# Mutations in a minibinder against peptidoglycan-associated lipoprotein

Target, the peptidoglycan-associated lipoprotein of Mesorhizobium japonicum: CASKKTPNNAADLGLNGAGAATPGSAQDFTVNIGDRIFFDTDSSSIRADAQTTLARQAQWLNQYKQYAIVVEGHADERGTREYNLALGARRAAAARDFLVSKGVASSRLKTISYGKERPVAVCDDISCWSQNRRAVTTLSGAGS

Starting binder, 88 residues: MSEEVRRAVRRFVESRSRRDGLRLISIALSNEKAKELVEEIRRIIAEAESERDAIYDAAAVLFRYFPELLDREALLVAKFFVEELRKQ

Co-folded model of the target and the binder:
């Protein structure tokens, strides 16, 4: 309504454009809350920045209870297939447990590990590897 | 896993001493409930393309037997098992 014309402010338009998703939609979650968290090498511990993101995810998920949730765990290319599958599972479980600790019903949550099989970036430097060390909260049910 | 093996793992992880690591190995080799763990690690050592790969795969096994270990602790224990069992 009233604030739709604040688009003549370039900074606001850029932010508003990125946040134009309908509240409670999957796009709202991905764009405005953030659907993923990142980990340090060989670690499944939830970093401070990841705790902030997961808390925001939990708050949103508690408001929009229609969604079933799958937490997908990933690793970078280093290590073996089996190790990275196991590490991904531990990352997904850690993120899931954090969401449960913030009130998200455990019956809504499932975990899966992709190990190193679903890279976001493929290159030979640290910037690609850091993008692959992640847990992604995915939604199913309504609006996805 | 037996409580004896779990205590030996915890002691090694906390002290990081070679003495405690060797005690852990000795206990694992003589403990009936650790027999499968040791055999899985021996198989990994025999089949792995490198010692580095063996350590990673052994850590994945240790995650199953000792889910309470921190990720870096499992890697520490895996490294010690792989290094010591290869000497045999």
């Amino acid at each position: 309504c009233a604030s739709k014309k604040t688009p003549n402010n370039a900074a606001d338009l850029g932010l508003n454009g990125a946040g134009a998703a309908t509240p409670g939609s999957a796009q709202d979650f991905t764009v405005n809350i953030g659907d993923r968290i990142f980990f340090d090498t060989d670690s499944s511990s939830i970093r401070a920045d990841a705790q902030t993101t997961l808390a925001r995810q939990a708050q949103w998920l508690n408001q929009y209870k229609q969604y079933a949730i799958v937490v997908e765990g990933h690793a970078d290319e280093r290590g073996t297939r089996e190790y990275n599958l196991a590490l991904g599972a531990r990352r997904a479980a850690a993120a899931r447990d954090f969401l449960v600790s913030k009130g998200v019903a455990s019956s809504r949550l499932k975990t899966i590990s992709y190990g190193k099989e679903r890279p976001v970036a493929v290159c030979d430097d640290i910037s690609c590897w850091s993008q692959n060390r992640r847990a992604v909260t995915t939604l199913s049910g309504a609006g996805s | 896993m037996s409580e004896e093996v779990r205590r030996a793992v915890r002691r090694f992880v906390e002290s990081r001493s070679r003495r405690d690591g060797l005690r852990l190995i000795s206990i694992a080799l003589s403990n009936e409930k650790a027999k499968e763990l040791v055999e899985e690690i021996r198989r990994i050592i025999a089949e792995a393309e490198s010692e580095r790969d063996a350590i990673y795969d052994a850590a994945a096994v240790l995650f199953r037997y000792f889910p309470e270990l921190l990720d870096r602790e499992a890697l520490l224990v895996a490294k010690f098992f792989v290094e010591e069992l290869r000497k045999q």

The target site combined a helical face (Glu82, Tyr83, Ala86, Leu87, Arg90) with loop residues Thr41 to Ser45, Gly79 and Thr80. Binder helix 4 lay against Gly79, Thr80 and the helical face, while helix 5 reached toward Asp42, Ser43 and Ser44. All structures and outcomes were computed, so every effect on binding is a prediction.

## D71P

D71P scored level with the starting sequence, which remained the working design. Binder Asp71 had touched target Ser43, hydrogen-bonded to Ser44 and formed a salt bridge with Arg90. Proline instead rested against target Asp42, Ser43 and Leu87, while binder Arg52 and Tyr56 gained contact with target Arg78. These gains may have offset the lost polar bonds.

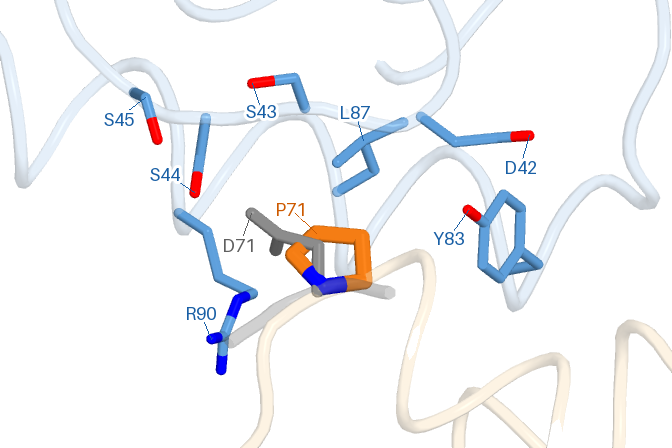
D71P is shown with the old side chain gray, the new one orange, and target residues including Ser44, Leu87 and Arg90 blue. The close-ups each come from a single predicted structure, whose polar contacts are dashed; the discussion ignores those that don't recur across predictions.

## F63Q/L75Y

Predicted affinity fell sharply with F63Q/L75Y. Binder Phe63 had covered target Tyr83, Ala86 and Arg90, and Leu75 had met target Asp42 and Tyr83. The mutant could not be placed reliably. Glutamine may have removed useful nonpolar surface, or tyrosine may have crowded the interface.

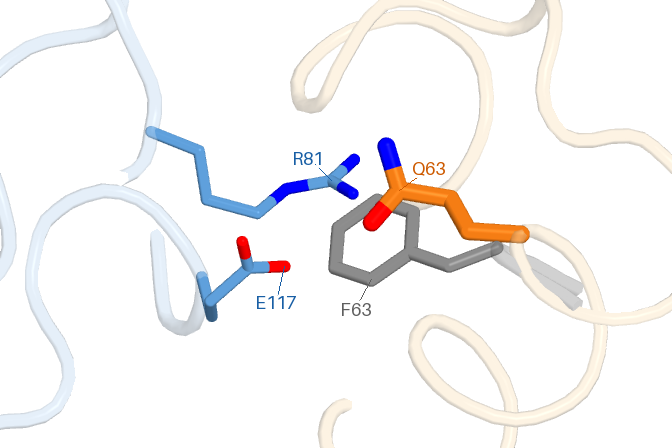
F63Q is shown with target Arg81 and Glu117, the old binder overlaid on the new pose.

## D71R

D71R scored far below the working design. No dependable binding geometry emerged. The binder's acid had paired with target Arg90, so a long, positive replacement plausibly brought repulsion and crowding that compact, neutral proline had avoided.

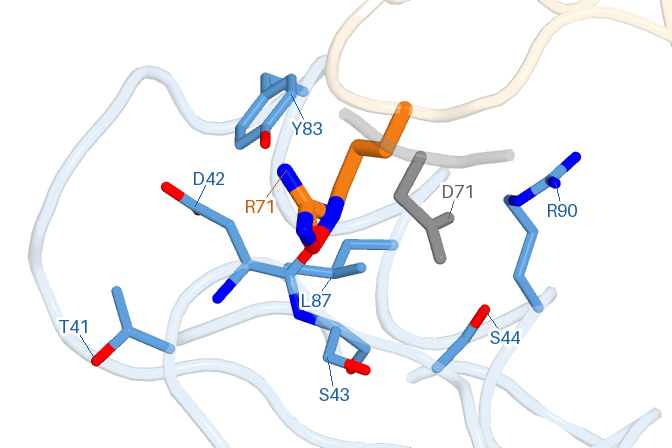
D71R is shown near target Asp42, Ser44 and Arg90.

## D53H/Y56W/A59W

The calculation strongly disfavored D53H/Y56W/A59W. Binder Asp53 had touched target Thr80, while Tyr56 and Ala59 both lay against target Tyr83. Two tryptophans may have overfilled that space, though the mutant's placement was uncertain and the histidine could also have contributed.

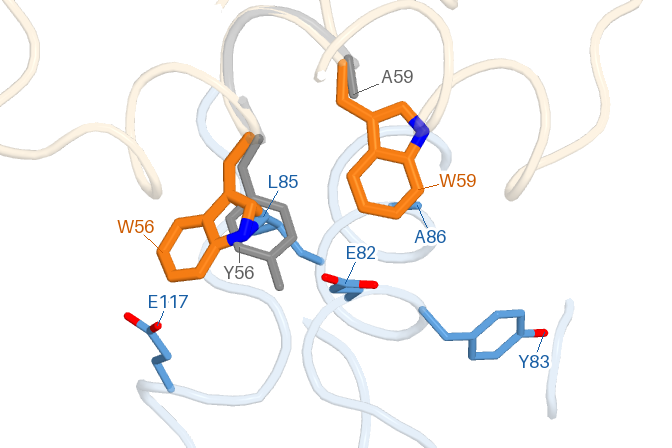
Y56W/A59W is shown with target Glu82, Tyr83 and Ala86, the old binder overlaid on the new pose.

## Y56S/L75R

Y56S/L75R underperformed in silico. Serine removed the binder ring that had lain against target Gly79 and Tyr83, and arginine put a charge where binder Leu75 had met that same tyrosine. The model found no settled orientation, perhaps because target Tyr83 lost nonpolar cover.

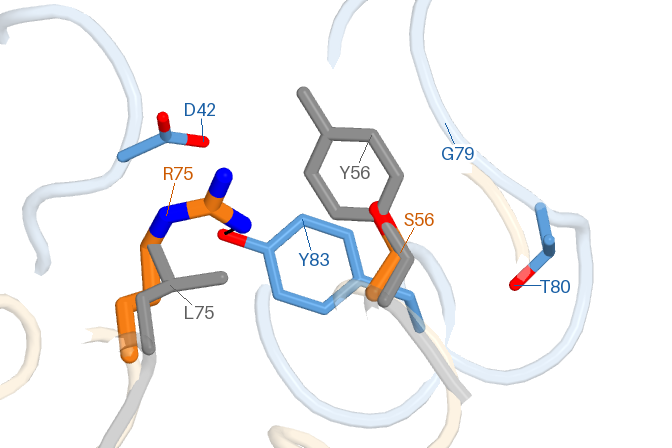
Y56S/L75R is shown beside target Asp42, Gly79, Thr80 and Tyr83.

## D53H/F63L

D53H/F63L lowered predicted affinity. Leucine kept binder position 63 hydrophobic, but may have been too small to span target Tyr83, Ala86 and Arg90 as phenylalanine had. The pose was unreliable, and the histidine, replacing an aspartate beside target Thr80, could equally have been responsible.

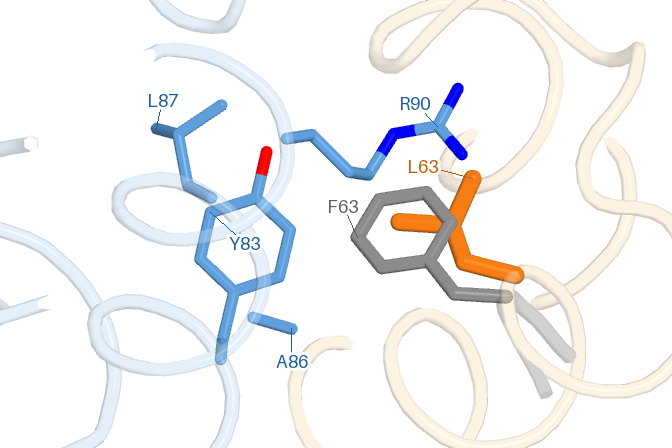
F63L is shown with target Tyr83, Ala86, Leu87 and Arg90.

## R72L

R72L scored below the working design. Binder Arg72 had only grazed target Thr41 and Asp42, so direct contacts did little to explain the drop or the mutant's uncertain placement. A positive charge near the acidic Asp42 may have helped without close packing.

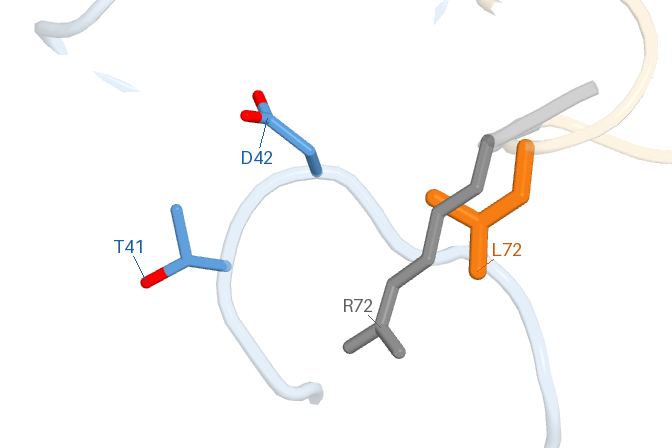
R72L is shown beside target Thr41 and Asp42.

## D71K/L75R

D71K/L75R underperformed by a wide margin in silico. The binder gave up its acidic partner for target Arg90 and its leucine against target Asp42 and Tyr83, and no convincing pose remained. Repulsion from Arg90 would fit D71R too, although these two mutations were not separated.

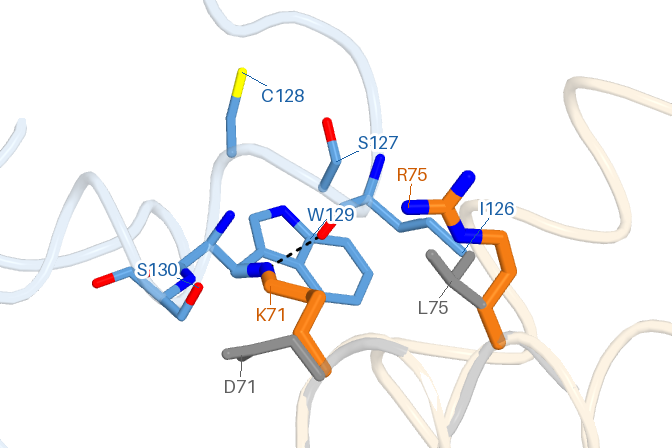
D71K/L75R is shown with target Ile126 to Ser130, the old binder overlaid on the new pose.

## A59Y/D71S

With A59Y/D71S, predicted affinity dropped steeply. Tyrosine may have been too bulky where binder Ala59 had fitted against target Tyr83, and serine could not reproduce the salt bridge to target Arg90. The modeled complex was too uncertain to distinguish these explanations.

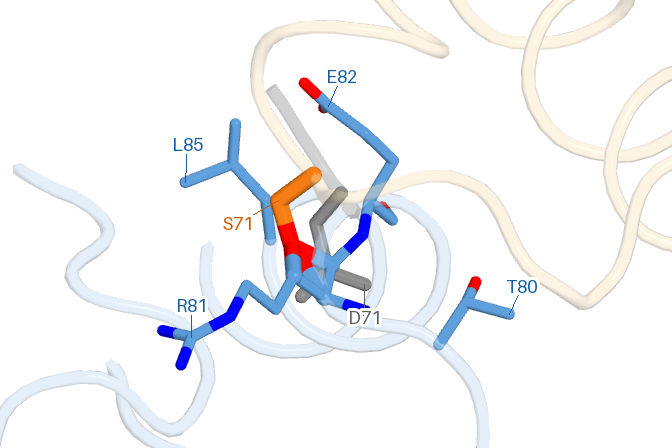
D71S is shown with target Thr80, Arg81, Glu82 and Leu85, the old binder overlaid on the new pose.

## L29Q

L29Q left predicted affinity essentially unchanged and was not kept. Neither side chain at this position in binder helix 2 held a steady target contact. Elsewhere, binder Asp71 and Arg72 gained hydrogen bonds to the backbone of target Ser43 and Asp42, respectively, without evident benefit.

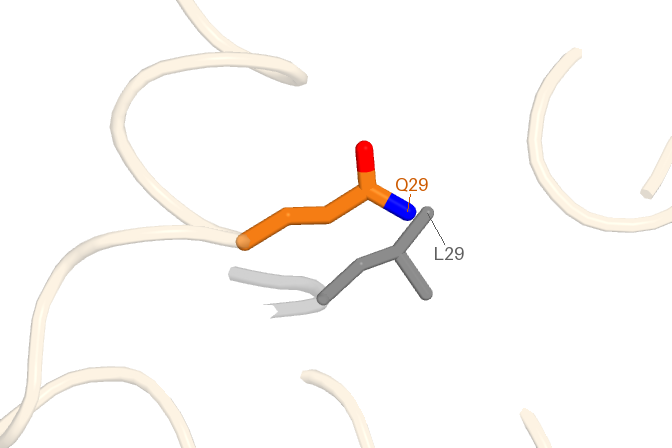
L29Q is shown with no target residue close enough to draw.

## A60M/L69E/D71V

A60M/L69E/D71V was heavily disfavored by the calculation. Binder Ala60 had skimmed target Glu82, Tyr83 and Ala86, perhaps leaving little room for methionine. Binder Leu69 had bonded to target Arg90 through its backbone, which required no acidic side chain, and valine removed the polar group of Asp71. The pose was unresolved, and no single cause could be assigned.

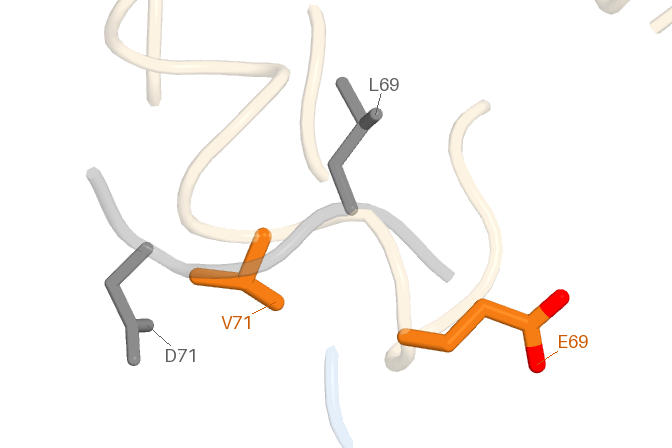
D71V/L69E is shown with the old binder overlaid on the new pose and no target residue nearby.

## I45V/L70S

I45V/L70S outperformed the starting sequence in silico and became the working design. Binder position 45, in helix 3, had no steady target contact, and loop position 70 only brushed target Arg90 before and after. Binder Leu75 even lost its contact with target Tyr83. The contacts did not explain the gain, which could have come from either mutation.

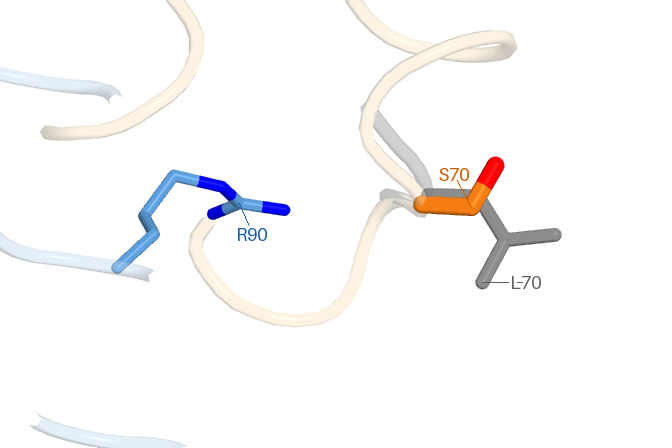
L70S is shown beside target Arg90.

## V9A/R52E/R72K

Predicted affinity rose with V9A/R52E/R72K, and all three were carried forward. Binder Lys72 hydrogen-bonded to the backbone of target Thr41, whereas Arg72 had made no steady contact in the working design. Binder Glu52 gave up arginine's light touch on target Arg78 and Gly79, and position 9 stayed off the interface. The new bond may have helped, but R72K was never tested alone.

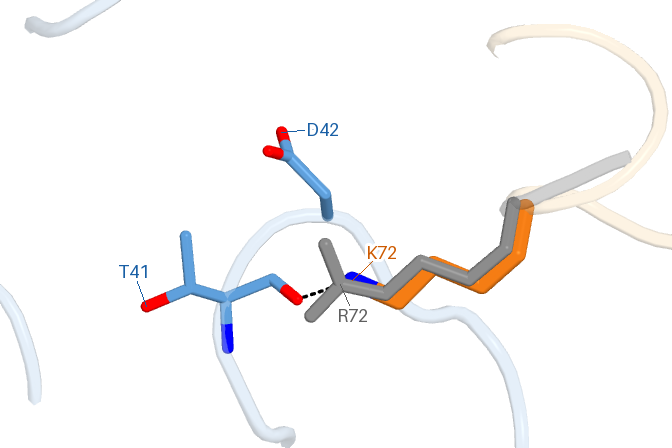
R72K is shown beside target Thr41 and Asp42.

## F63E/D71S/K72H

F63E/D71S/K72H scored far below the working design. It replaced the binder's ring against target Tyr83, its acid paired with target Arg90 and its lysine bonded to target Thr41. The mutant had no trustworthy pose, plausibly because both contacting helices were disturbed at once.

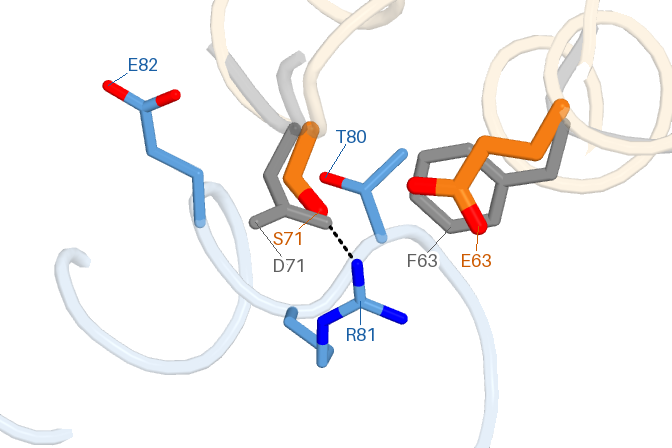
D71S/F63E is shown with target Thr80, Arg81 and Glu82, the old binder overlaid on the new pose.

## S70P

S70P was slightly favored by the calculation and joined the working design. Like serine, proline made only glancing contact with target Arg90, but the backbone of binder Pro67 gained a hydrogen bond to that arginine. Proline restricts backbone rotation and may have steadied the loop in a suitable shape.

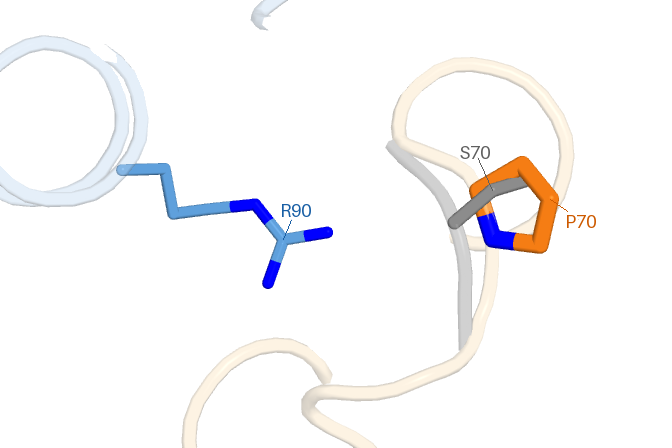
S70P is shown next to target Arg90.

## F63Q/L75K

F63Q/L75K caused a large fall in predicted affinity. In the working design, binder Phe63 and Leu75 both lay against target Tyr83, and their polar replacements left the pose undefined. The resemblance to F63Q/L75Y cast suspicion on the shared glutamine, although both mutants also lacked Leu75.

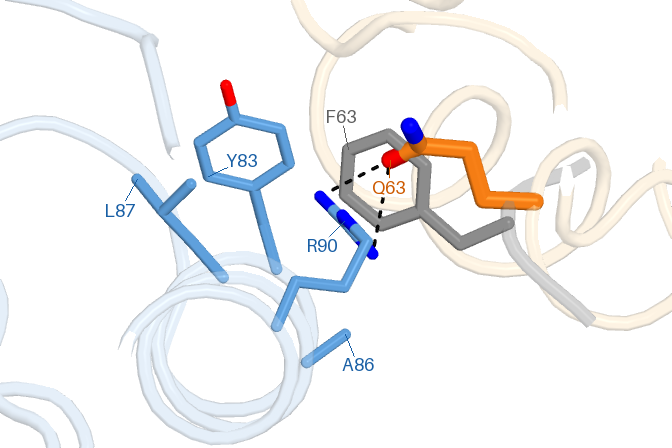
F63Q is shown with target Tyr83, Ala86, Leu87 and Arg90.

## D53K/Y56H

D53K/Y56H greatly underperformed the working design in silico. Binder Lys53 still touched target Thr80, and His56 retained target Gly79 and Tyr83 but lost Thr80. Binder Asp57 came near the like charge of target Glu82, while Lys72 traded contact with target Asp42 for a hydrogen bond to the Thr41 backbone. Repulsion and a smaller ring may have contributed, but these modest shifts hardly explained so large a drop.

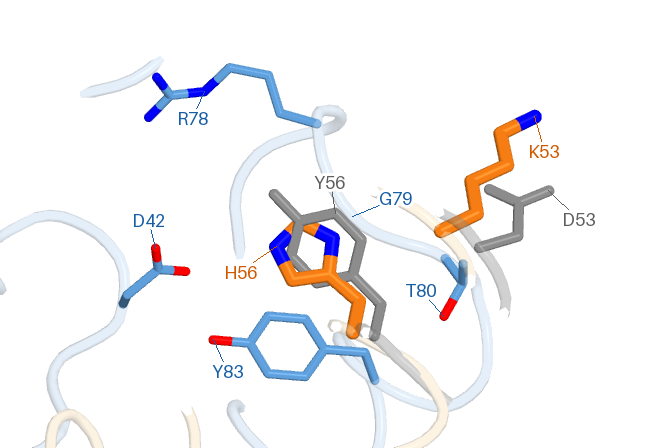
D53K/Y56H is shown near target Gly79, Thr80 and Tyr83.

## F12A/L29E

F12A/L29E scored about the same as the working design and was not adopted. Neither binder position, in helices 1 and 2, engaged the target steadily before or after, consistent with the neutral result.

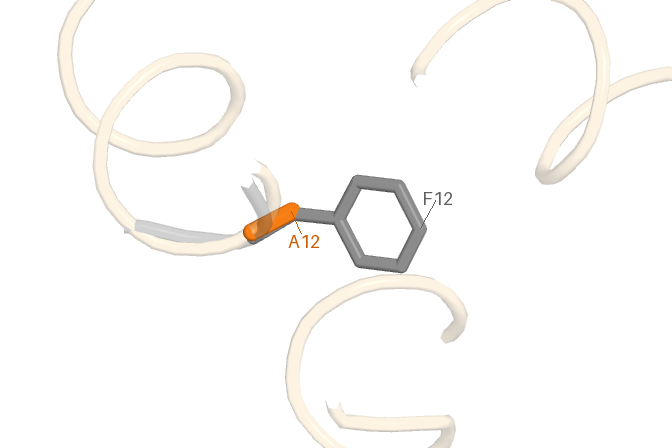
F12A is shown with no target residue within drawing range.

## The final design: V9A/I45V/R52E/L70P/R72K

The best design overall was the one reached with S70P: MSEEVRRAARRFVESRSRRDGLRLISIALSNEKAKELVEEIRRIVAEAESEEDAIYDAAAVLFRYFPELPDKEALLVAKFFVEELRKQ

It scored far above the start, with moderate confidence in its predicted interface. Its mutations lay at the rim of the interface or away from it, and the original central contacts remained.

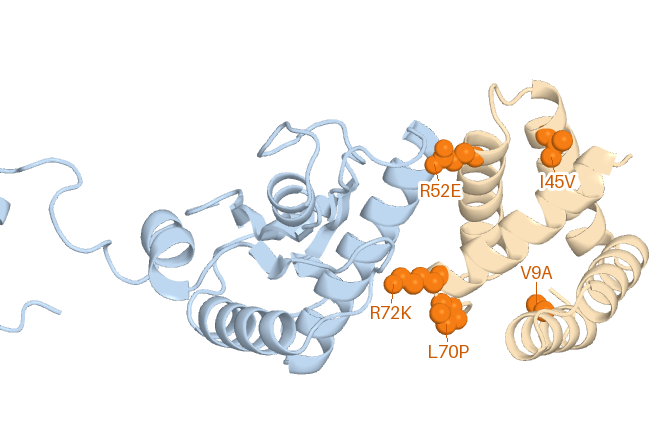
The whole final complex is shown with the target pale blue, the binder pale orange and side chains that differ from the start as orange spheres.

## What this target wants from a binder

The predictions favored aromatic and nonpolar cover around target Tyr83, supplied by binder Tyr56, Phe63 and Leu75, with small alanines at 59 and 60. Binder Asp53 and Asp57 met target Thr80, the latter through a hydrogen bond. Mutants that enlarged the alanines or replaced the rings or leucine were disfavored, though each carried several mutations.

Target Arg90 was served by binder Asp71, which also bonded to target Ser44, and by the binder backbone at 67 and 69, with proline slightly preferred to serine at 70. Proline was tolerated at 71, so the salt bridge appeared replaceable, but arginine there was strongly disfavored, as were combinations containing lysine, serine or valine at that position. Near target Thr41 and Asp42, binder position 72 fared best with a basic residue. The predictions thus favored preserving the cover on Tyr83 and refining the periphery, while avoiding a positive charge at binder position 71 or the loss of one at 72.